# Substitutions in a nanobody against a DUF86 domain-containing protein

The target is a DUF86 domain-containing protein from Candidatus Roizmanbacteria.

Target sequence: MTNVDILKRKLSQIQKYFAILRPIKKYEKEKIQKDEIIYGAVERYLYLLCQATIDFAEVVISFANLRKPGTYSEVFEILSEGDGLISHEISLKMKNMSGFRNILAHEYGQVKFEEVYKILTKDIDDINNFLDEIKVKIKLT

Starting nanobody, numbered sequentially along the chain: QLQLVESGGGLVQAGGSMRLSCAASRNISYYVMGWHRQAPGKQRELVAKIAATSTDYADSVKGRFTISRDNTKNTVYLQMNSLKVEDTAVYYCAAHRSWGNDRYWGQGTQVTVSS

A model of the two together, with the target as the first chain:
């Protein structure tokens, strides 16, 4: 498996989770809040999406022969250093995303519904912007 | 909880200058920081915002106001020059971050511009 093939496989995992979440976004807000099966799926797939994005970013670091990160937040710092593979604006958003992933992993049920709903309907687009900047720089388009 | 405290407001003559400060209780490096204002009988409006490297301004203040931040002091500033009577308002510091529902407001500081 080539290094490019590994990157494409990780990207495909991210797109899988986007595809799962896409029809859920079409439910009314109150339906998502009150249906425990739907809300459970939202939290789980947001977690998996965030984790897959971090995993992809770590493979990009390896592919570009960058310095080794010590934390998930540092992954996105490294990607923005110098001429950078991502902008500082996207780096900040992805660092925030890694914090949200940690809350879901360790403090399940502690995140307020309004926050989860905003992330599902708005902040999730930050991942697409991150991927777009990476694809341009490493020419995976 | 992030707490925001504004200072530096007061009375100033038209054409004058004033600098507002907003002290944050925690690290603000991950936040988009901003200044909003509310004149009597009006809706609160965005004045200026600053993210990691970008700034944005309301048209009514471009060229006269400058937002800046000092992350080592957890402080955001609004330098207001060439003040006009219509700049009279309560000015609020605000903080917002992506991947969280952490929109925070200060209590505000009054700016009064006399002719």
């Amino acid at each position: 498996m080539t290094n490019v093939d590994i990157l494409k496989r990780k990207l495909s995992q991210i797109q899988k989770y986007f595809a799962i979440l896409r029809p859920i976004k079409k439910y009314e807000k109150e339906k998502i809040q009150k249906d425990e099966i739907i809300y459970g799926a939202v939290e789980r797939y947001l977690y998996l999406l965030c984790q897959a994005t971090i995993d992809f970013a770590e493979v990009v670091i390896s592919f570009a022969n960058l310095r080794k990160p010590g934390t998930y937040s540092e992954v996105f710092e490294i990607l923005s250093e110098g001429d950078g593979l991502i902008s500082h604006e996207i780096s900040l958003k992805m660092k925030n995303m890694s914090g949200f992933r940690n809350i879901l992993a360790h403090e399940y049920g502690q995140v307020k519904f309004e926050e989860v709903y905003k992330i599902l309907t708005k902040d999730i687009d930050d991942i697409n912007n991150f991927l777009d900047e990476i694809k341009v720089k490493i020419k995976l388009t | 909880q992030l707490q925001l405290v504004e200072s530096g407001g007061g009375l100033v003559q038209a054409g004058g200058s004033m600098r507002l400060s907003c002290a944050a209780s925690r690290n603000i490096s991950y936040y988009v920081m901003g200044w909003h204002r509310q004149a009597p009988g009006k809706q609160r409006e965005l004045v200026a915002k600053i993210a990691a490297t970008s700034t944005d301004y309301a048209d009514s203040v471009k060229g006269r106001f400058t937002i800046s931040r000092d992350n080592t002091k957890n402080t955001v500033y609004l330098q207001m020059n060439s003040l006009k009577v219509e700049d009279t308002a309560v000015y609020y510091c605000a903080a917002h971050r992506s991947w969280g529902n952490d929109r925070y407001w200060g209590q505000g500081t009054q700016v009064t511009v006399s002719s």

All structures and changes in binding described here are computed, not measured.

## 1. G100L

The first candidate replaces G100, in the binder's CDR3, with leucine. The glycine has no side chain and meets the target through a backbone hydrogen bond to K118.

Predicted affinity after G100L is improved over the starting design. L100 gives up that bond and rests against target G99, F100 and I103. Elsewhere, binder A52 gains contact with target E89 and binder N101 with target K118, while binder S98 loses a hydrogen bond to target N96. Covering a nonpolar patch of helix probably outweighs the lost bonds. This candidate becomes the baseline, the design on which further substitutions are made.

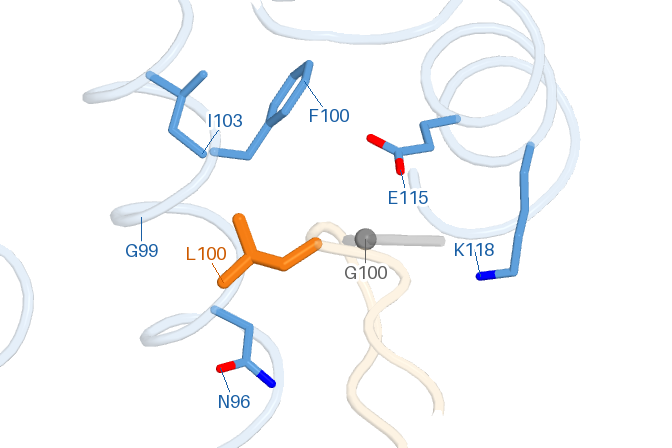
G100L near target G99, F100, I103 and K118, with the old residue in gray, the new side chain in orange and target residues in blue. The close-ups each come from a single predicted structure, whose polar contacts are dashed; the text counts only contacts that most of the models share.

## 2. S98T

Binder S98, in CDR3, only grazes target K93, N96, D123 and D126. Threonine keeps its hydroxyl and adds a methyl group.

If S98T is applied, binding is predicted to stay flat. T98 brushes the same residues and target K118, and binder S54 loses a hydrogen bond to target E89. A methyl group seems too small an addition to make firm contact. The baseline keeps S98.

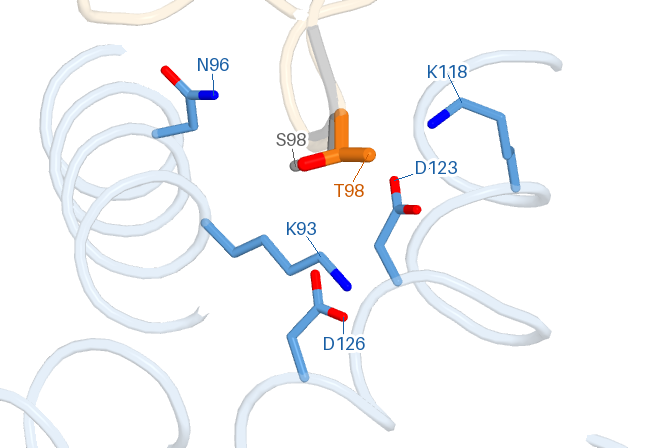
S98T among target K93, N96, K118, D123 and D126.

## 3. N101V

In CDR3, binder N101 lies against target E115 and K118, hydrogen bonding to K118 and to the E115 backbone. This candidate exchanges its amide for the branched, nonpolar side chain of valine.

With N101V, binding is expected to fall sharply relative to the baseline. The model finds no reliable arrangement of the complex, so the new contacts are unknown. Valine cannot form side-chain hydrogen bonds, and its branching may suit the loop poorly. The substitution is dropped.

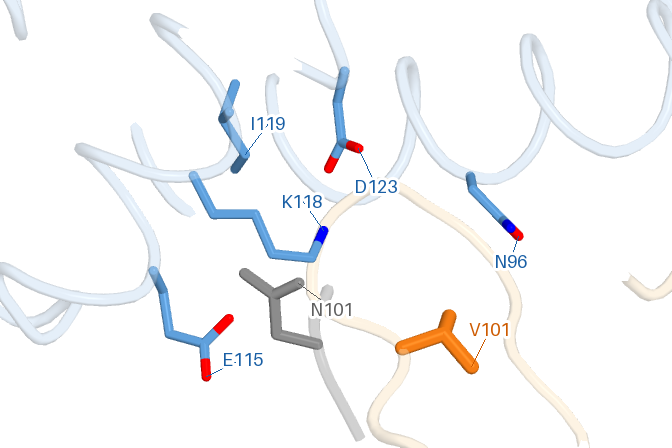
N101V with target E115, K118, I119 and D123.

## 4. Y30A

Binder Y30, in CDR1, leans on target K95, hydrogen bonds to target S73 and makes a backbone hydrogen bond to target N96. Alanine removes its ring and hydroxyl.

The modeled complex suggests that Y30A loosens binding. A30 touches target L92 in place of the former partners. Binder S98 and L100 gain contacts with target N96, but binder A52 and T53 lose their backbone hydrogen bonds to target E89, and A52 also leaves target H88. Alanine may fill too little space to keep neighboring CDR2 seated. The baseline is unchanged.

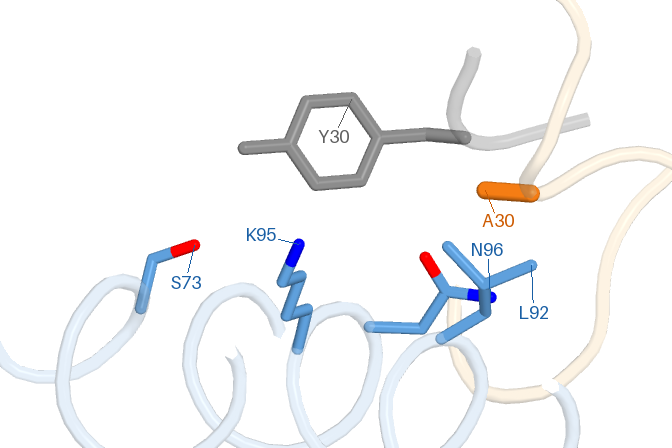
Y30A beside target S73, L92, K95 and N96.

## 5. Y30L

This candidate puts leucine in place of the same binder tyrosine, which contacts target S73, K95 and N96.

Predicted affinity after Y30L is greatly improved. L30 keeps the packing against target K95 and the backbone hydrogen bond to target N96, but has no bond to S73. The contacts alone do not explain so large a gain. Leucine may fit the hydrocarbon stretch of the lysine better than a ring does, while supplying bulk that alanine lacks. The baseline is now Y30L/G100L.

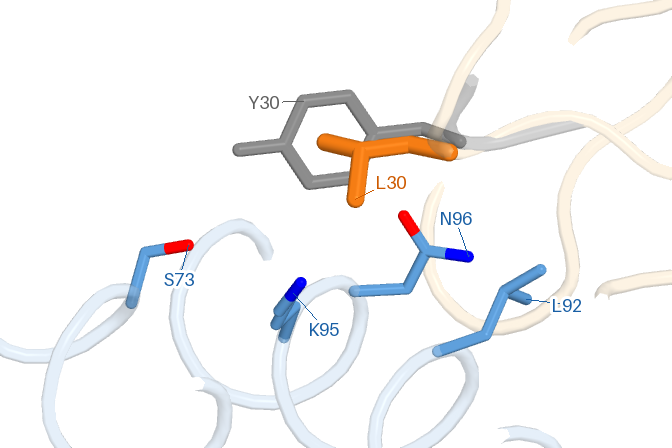
Y30L beside target S73, L92, K95 and N96.

## 6. N101K

In this baseline, binder N101 sits against target E115 and hydrogen bonds to target K118. Lysine brings a longer, positively charged side chain.

If N101K is applied, binding is predicted to drop steeply. K101 makes only glancing contact with target E115, and the bond to K118 is gone, although binder D102 now rests against that target lysine. A nearby glutamate does not guarantee a salt bridge, and here repulsion from target K118 may work against one. The baseline keeps N101.

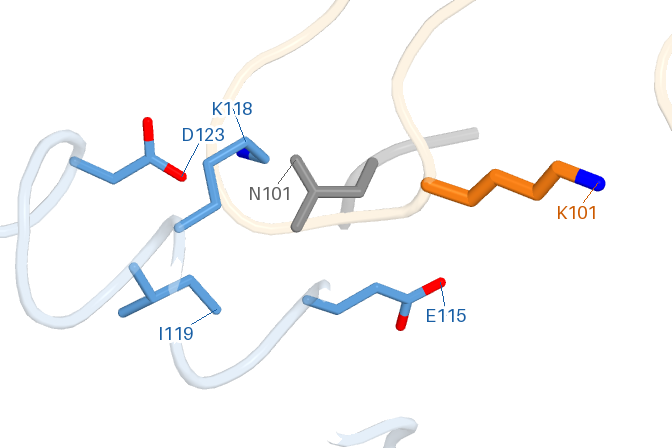
N101K with target E115, K118, I119 and D123.

## 7. W99Y

Binder W99, in CDR3, nestles among target C50, N96, M97, F100, I119, D123, I124, D126 and I127. It also hydrogen bonds to D126 and, through its backbone, to D123. Tyrosine offers a different aromatic side chain with a polar group.

For the W99Y candidate, binding is expected to decrease greatly relative to the baseline. The binder can no longer be placed on the target with confidence. A single ring probably cannot fill this largely nonpolar pocket or present a hydrogen bond donor where the indole does. W99 stays.

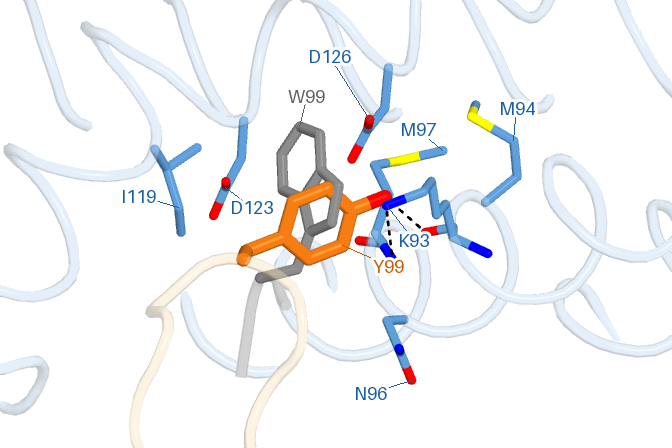
W99Y among target N96, M97, I119, D123 and D126.

## 8. L100V

Binder L100 currently covers target G99 and F100. Valine is also nonpolar, but shorter.

The modeled complex suggests that L100V leaves binding about where it is. V100 contacts target I103 instead, another part of the same patch, which appears to accept either aliphatic shape. The baseline retains leucine.

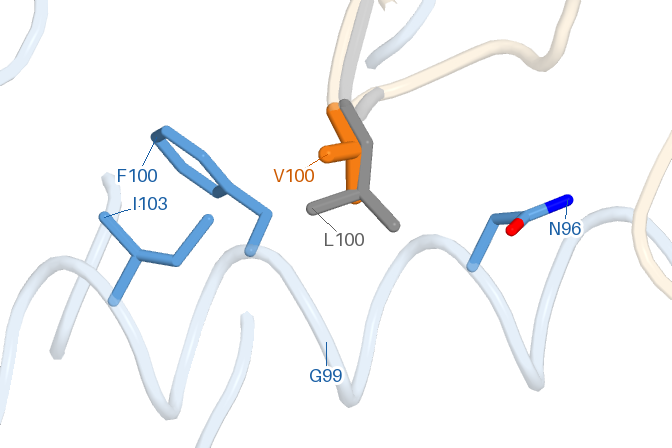
L100V next to target N96, G99, F100 and I103.

## 9. L100D

Aspartate now replaces binder L100, putting a negative charge at the position that contacts target G99 and F100.

Predicted affinity after L100D is greatly reduced. No dependable model of the complex emerges. A likely reason is that a carboxylate must shed water to lie on a nonpolar surface and receives little in return. The candidate is set aside.

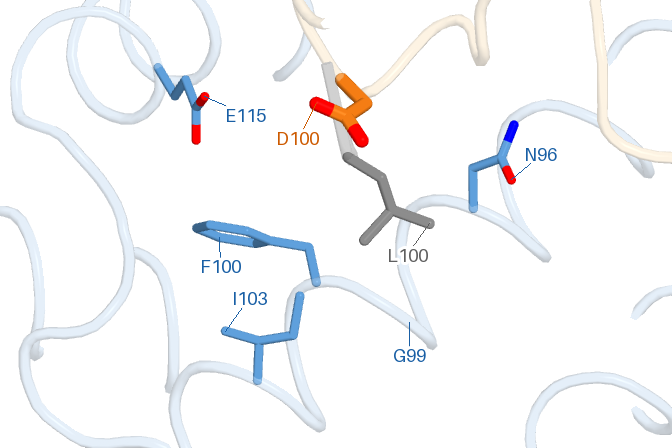
L100D laid onto the baseline's pose, near target G99, F100, I103 and E115.

## 10. S98Y

Binder S98 remains in only faint contact with target K93, N96, K118, D123 and D126. Tyrosine carries its hydroxyl at the end of a large ring.

If S98Y is applied, binding is predicted to go up. Y98 lies against target L92, K93 and N96 and makes a backbone hydrogen bond to N96, while binder W99 loses its backbone bond to target D123. The ring apparently reaches a surface that serine and threonine are too short to cover. The baseline becomes Y30L/S98Y/G100L.

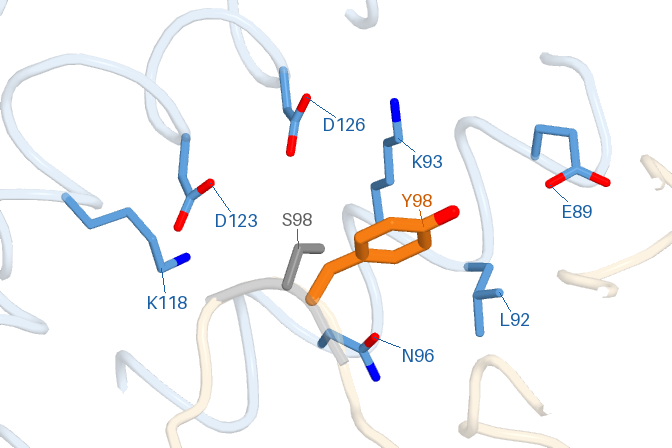
S98Y with target L92, K93, N96, D123 and D126.

## 11. N101G

In the updated baseline, binder N101 merely skims target E115. Glycine removes its side chain entirely.

With N101G, binding is expected to stay level with the baseline. G101 touches target E115 just as lightly, so the amide seems dispensable here. Valine and lysine may therefore suffer more from the shape or charge they add than from the bonds they remove, although they are compared with different baselines. N101 is retained.

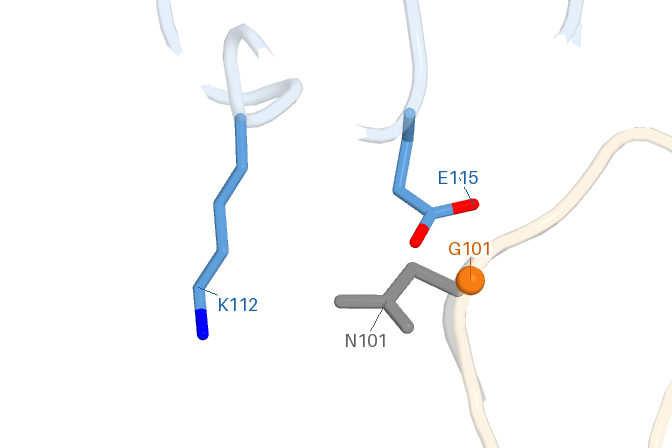
N101G near target K112 and E115.

## 12. S54Y

Binder S54, in CDR2, rests against target E89 and hydrogen bonds to it through the backbone. This candidate enlarges the serine to tyrosine.

The modeled complex suggests that S54Y makes no appreciable difference to binding. Y54 has the same contacts with target E89 and finds no new partner. The interaction probably depends mostly on the main chain, which both residues supply. The baseline keeps S54.

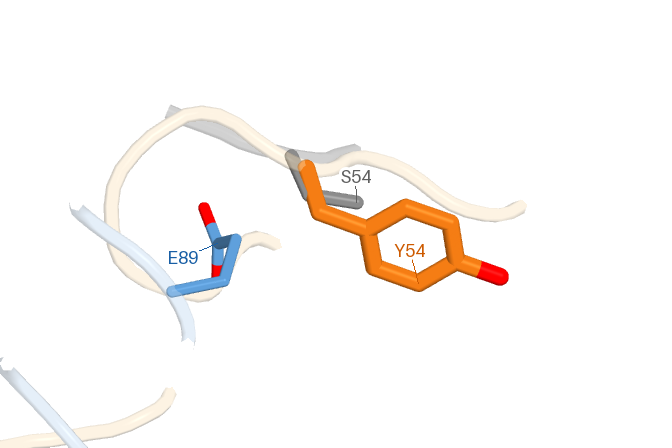
S54Y beside target E89.

## 13. W99N

Binder W99 still occupies the pocket around target M97, F100, I119, I124 and I127 and hydrogen bonds to target D126. Asparagine can also donate a hydrogen bond, from a smaller, polar side chain.

Predicted affinity after W99N is sharply reduced. The binder's position is too uncertain to assign contacts. A donor group without the broad nonpolar ring appears insufficient, and the substitution is not kept.

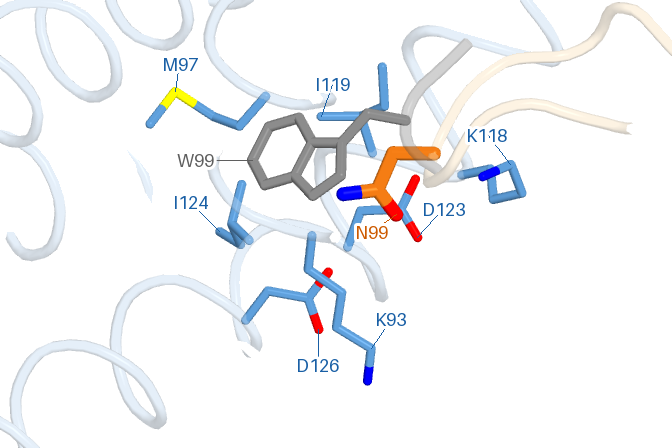
W99N laid onto the baseline's pose, among target M97, I119, D123, I124 and D126.

## 14. W99I

Isoleucine puts a branched, purely nonpolar side chain in place of binder W99, with its pocket contacts and its bond to target D126.

If W99I is applied, binding is predicted to fall a long way. The model again settles on no trustworthy pose. Nonpolar character alone seems inadequate, probably because isoleucine lacks the reach, flat shape and NH group of the indole. The baseline stands.

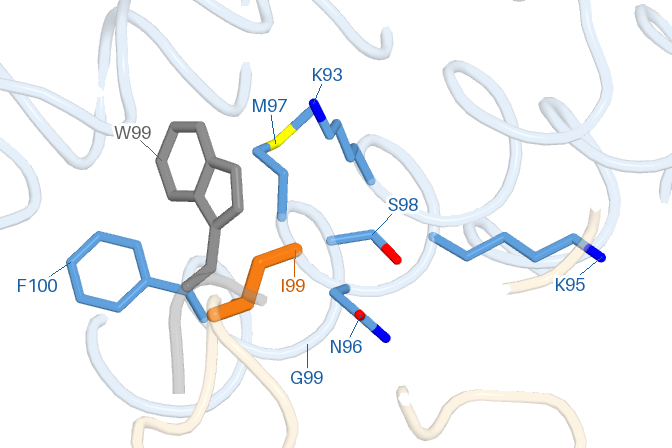
W99I laid onto the baseline's pose, near target K93, N96, M97 and F100.

## 15. L100N

Binder L100 now leans on target F100. Asparagine is similar in size, polar and uncharged.

For the L100N candidate, binding is expected to be far weaker than the baseline's. The predicted complex is too uncertain to show new contacts. Taken with aspartate and valine, this suggests that the patch disfavors polar side chains even when they carry no charge. L100 stays.

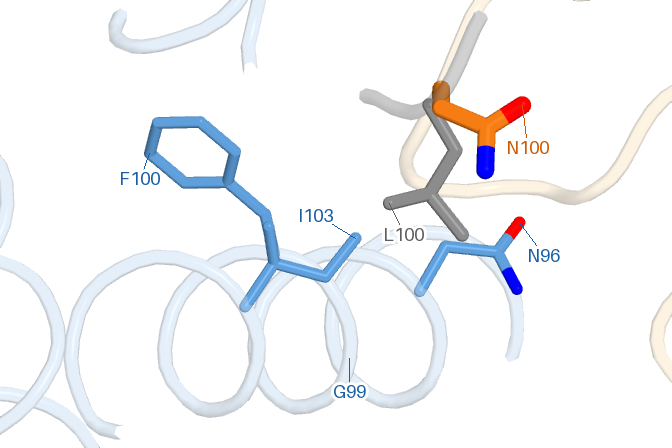
L100N laid onto the baseline's pose, next to target N96, G99, F100 and I103.

## 16. W99S

Serine puts a small hydroxyl side chain in place of binder W99, which fills the target pocket and bonds to D126 there.

The modeling suggests that W99S loosens binding severely. It yields no convincing placement of the binder. Serine would presumably leave most of the pocket empty, in keeping with the other smaller residues tried here. The baseline is unchanged.

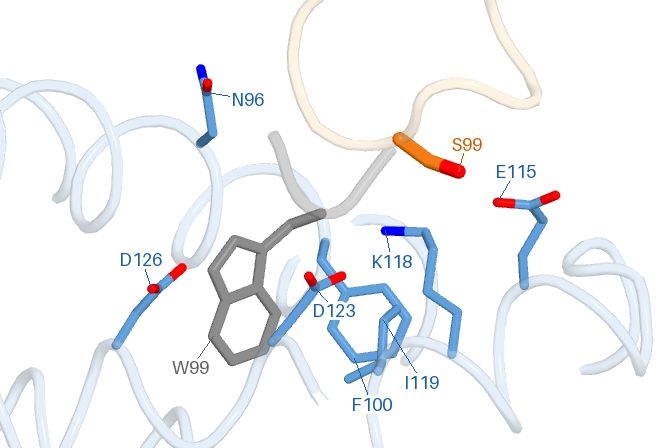
W99S laid onto the baseline's pose, among target N96, F100, I119, D123 and D126.

## The resulting design and what the target favors

The best design overall is Y30L/S98Y/G100L. It is predicted to bind far better than the starting nanobody, and its interface is modeled with confidence.

Final sequence: QLQLVESGGGLVQAGGSMRLSCAASRNISLYVMGWHRQAPGKQRELVAKIAATSTDYADSVKGRFTISRDNTKNTVYLQMNSLKVEDTAVYYCAAHRYWLNDRYWGQGTQVTVSS

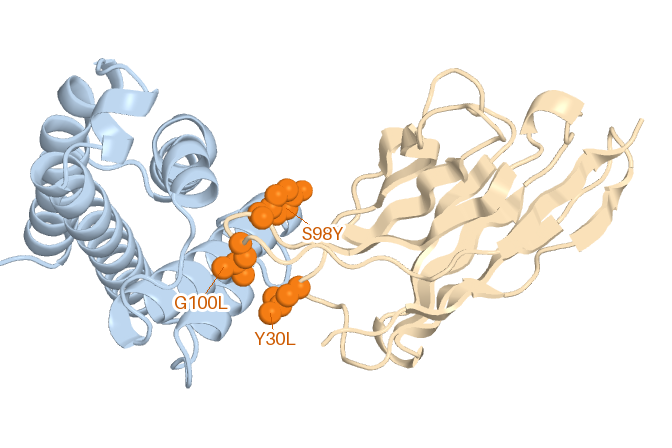
The whole final complex, with the target in pale blue, the binder in pale orange and the side chains of binder L30, Y98 and L100 as orange spheres.

The predictions favor a binder anchored on the target's helices by CDR3. Its central residue is W99, which fills the pocket lined by target C50, M97, F100, I119, I124 and I127 and hydrogen bonds to target D126. Beside it, binder position 98 does best with tyrosine, large enough to reach target L92, K93 and N96. Binder position 100 calls for an aliphatic side chain, leucine or valine, on the patch formed by target G99, F100 and I103.

In CDR1, the predictions prefer leucine at position 30, against target K95, to either tyrosine or alanine. CDR2 holds target E89 largely through the backbone of binder residues 52 to 54, and enlarging S54 to tyrosine brings no predicted benefit.

The predictions argue against replacing binder W99, putting a polar or acidic side chain at position 100, or shrinking position 30 to alanine. At binder position 101, near target E115 and K118, they accept asparagine or glycine and strongly disfavor valine and lysine.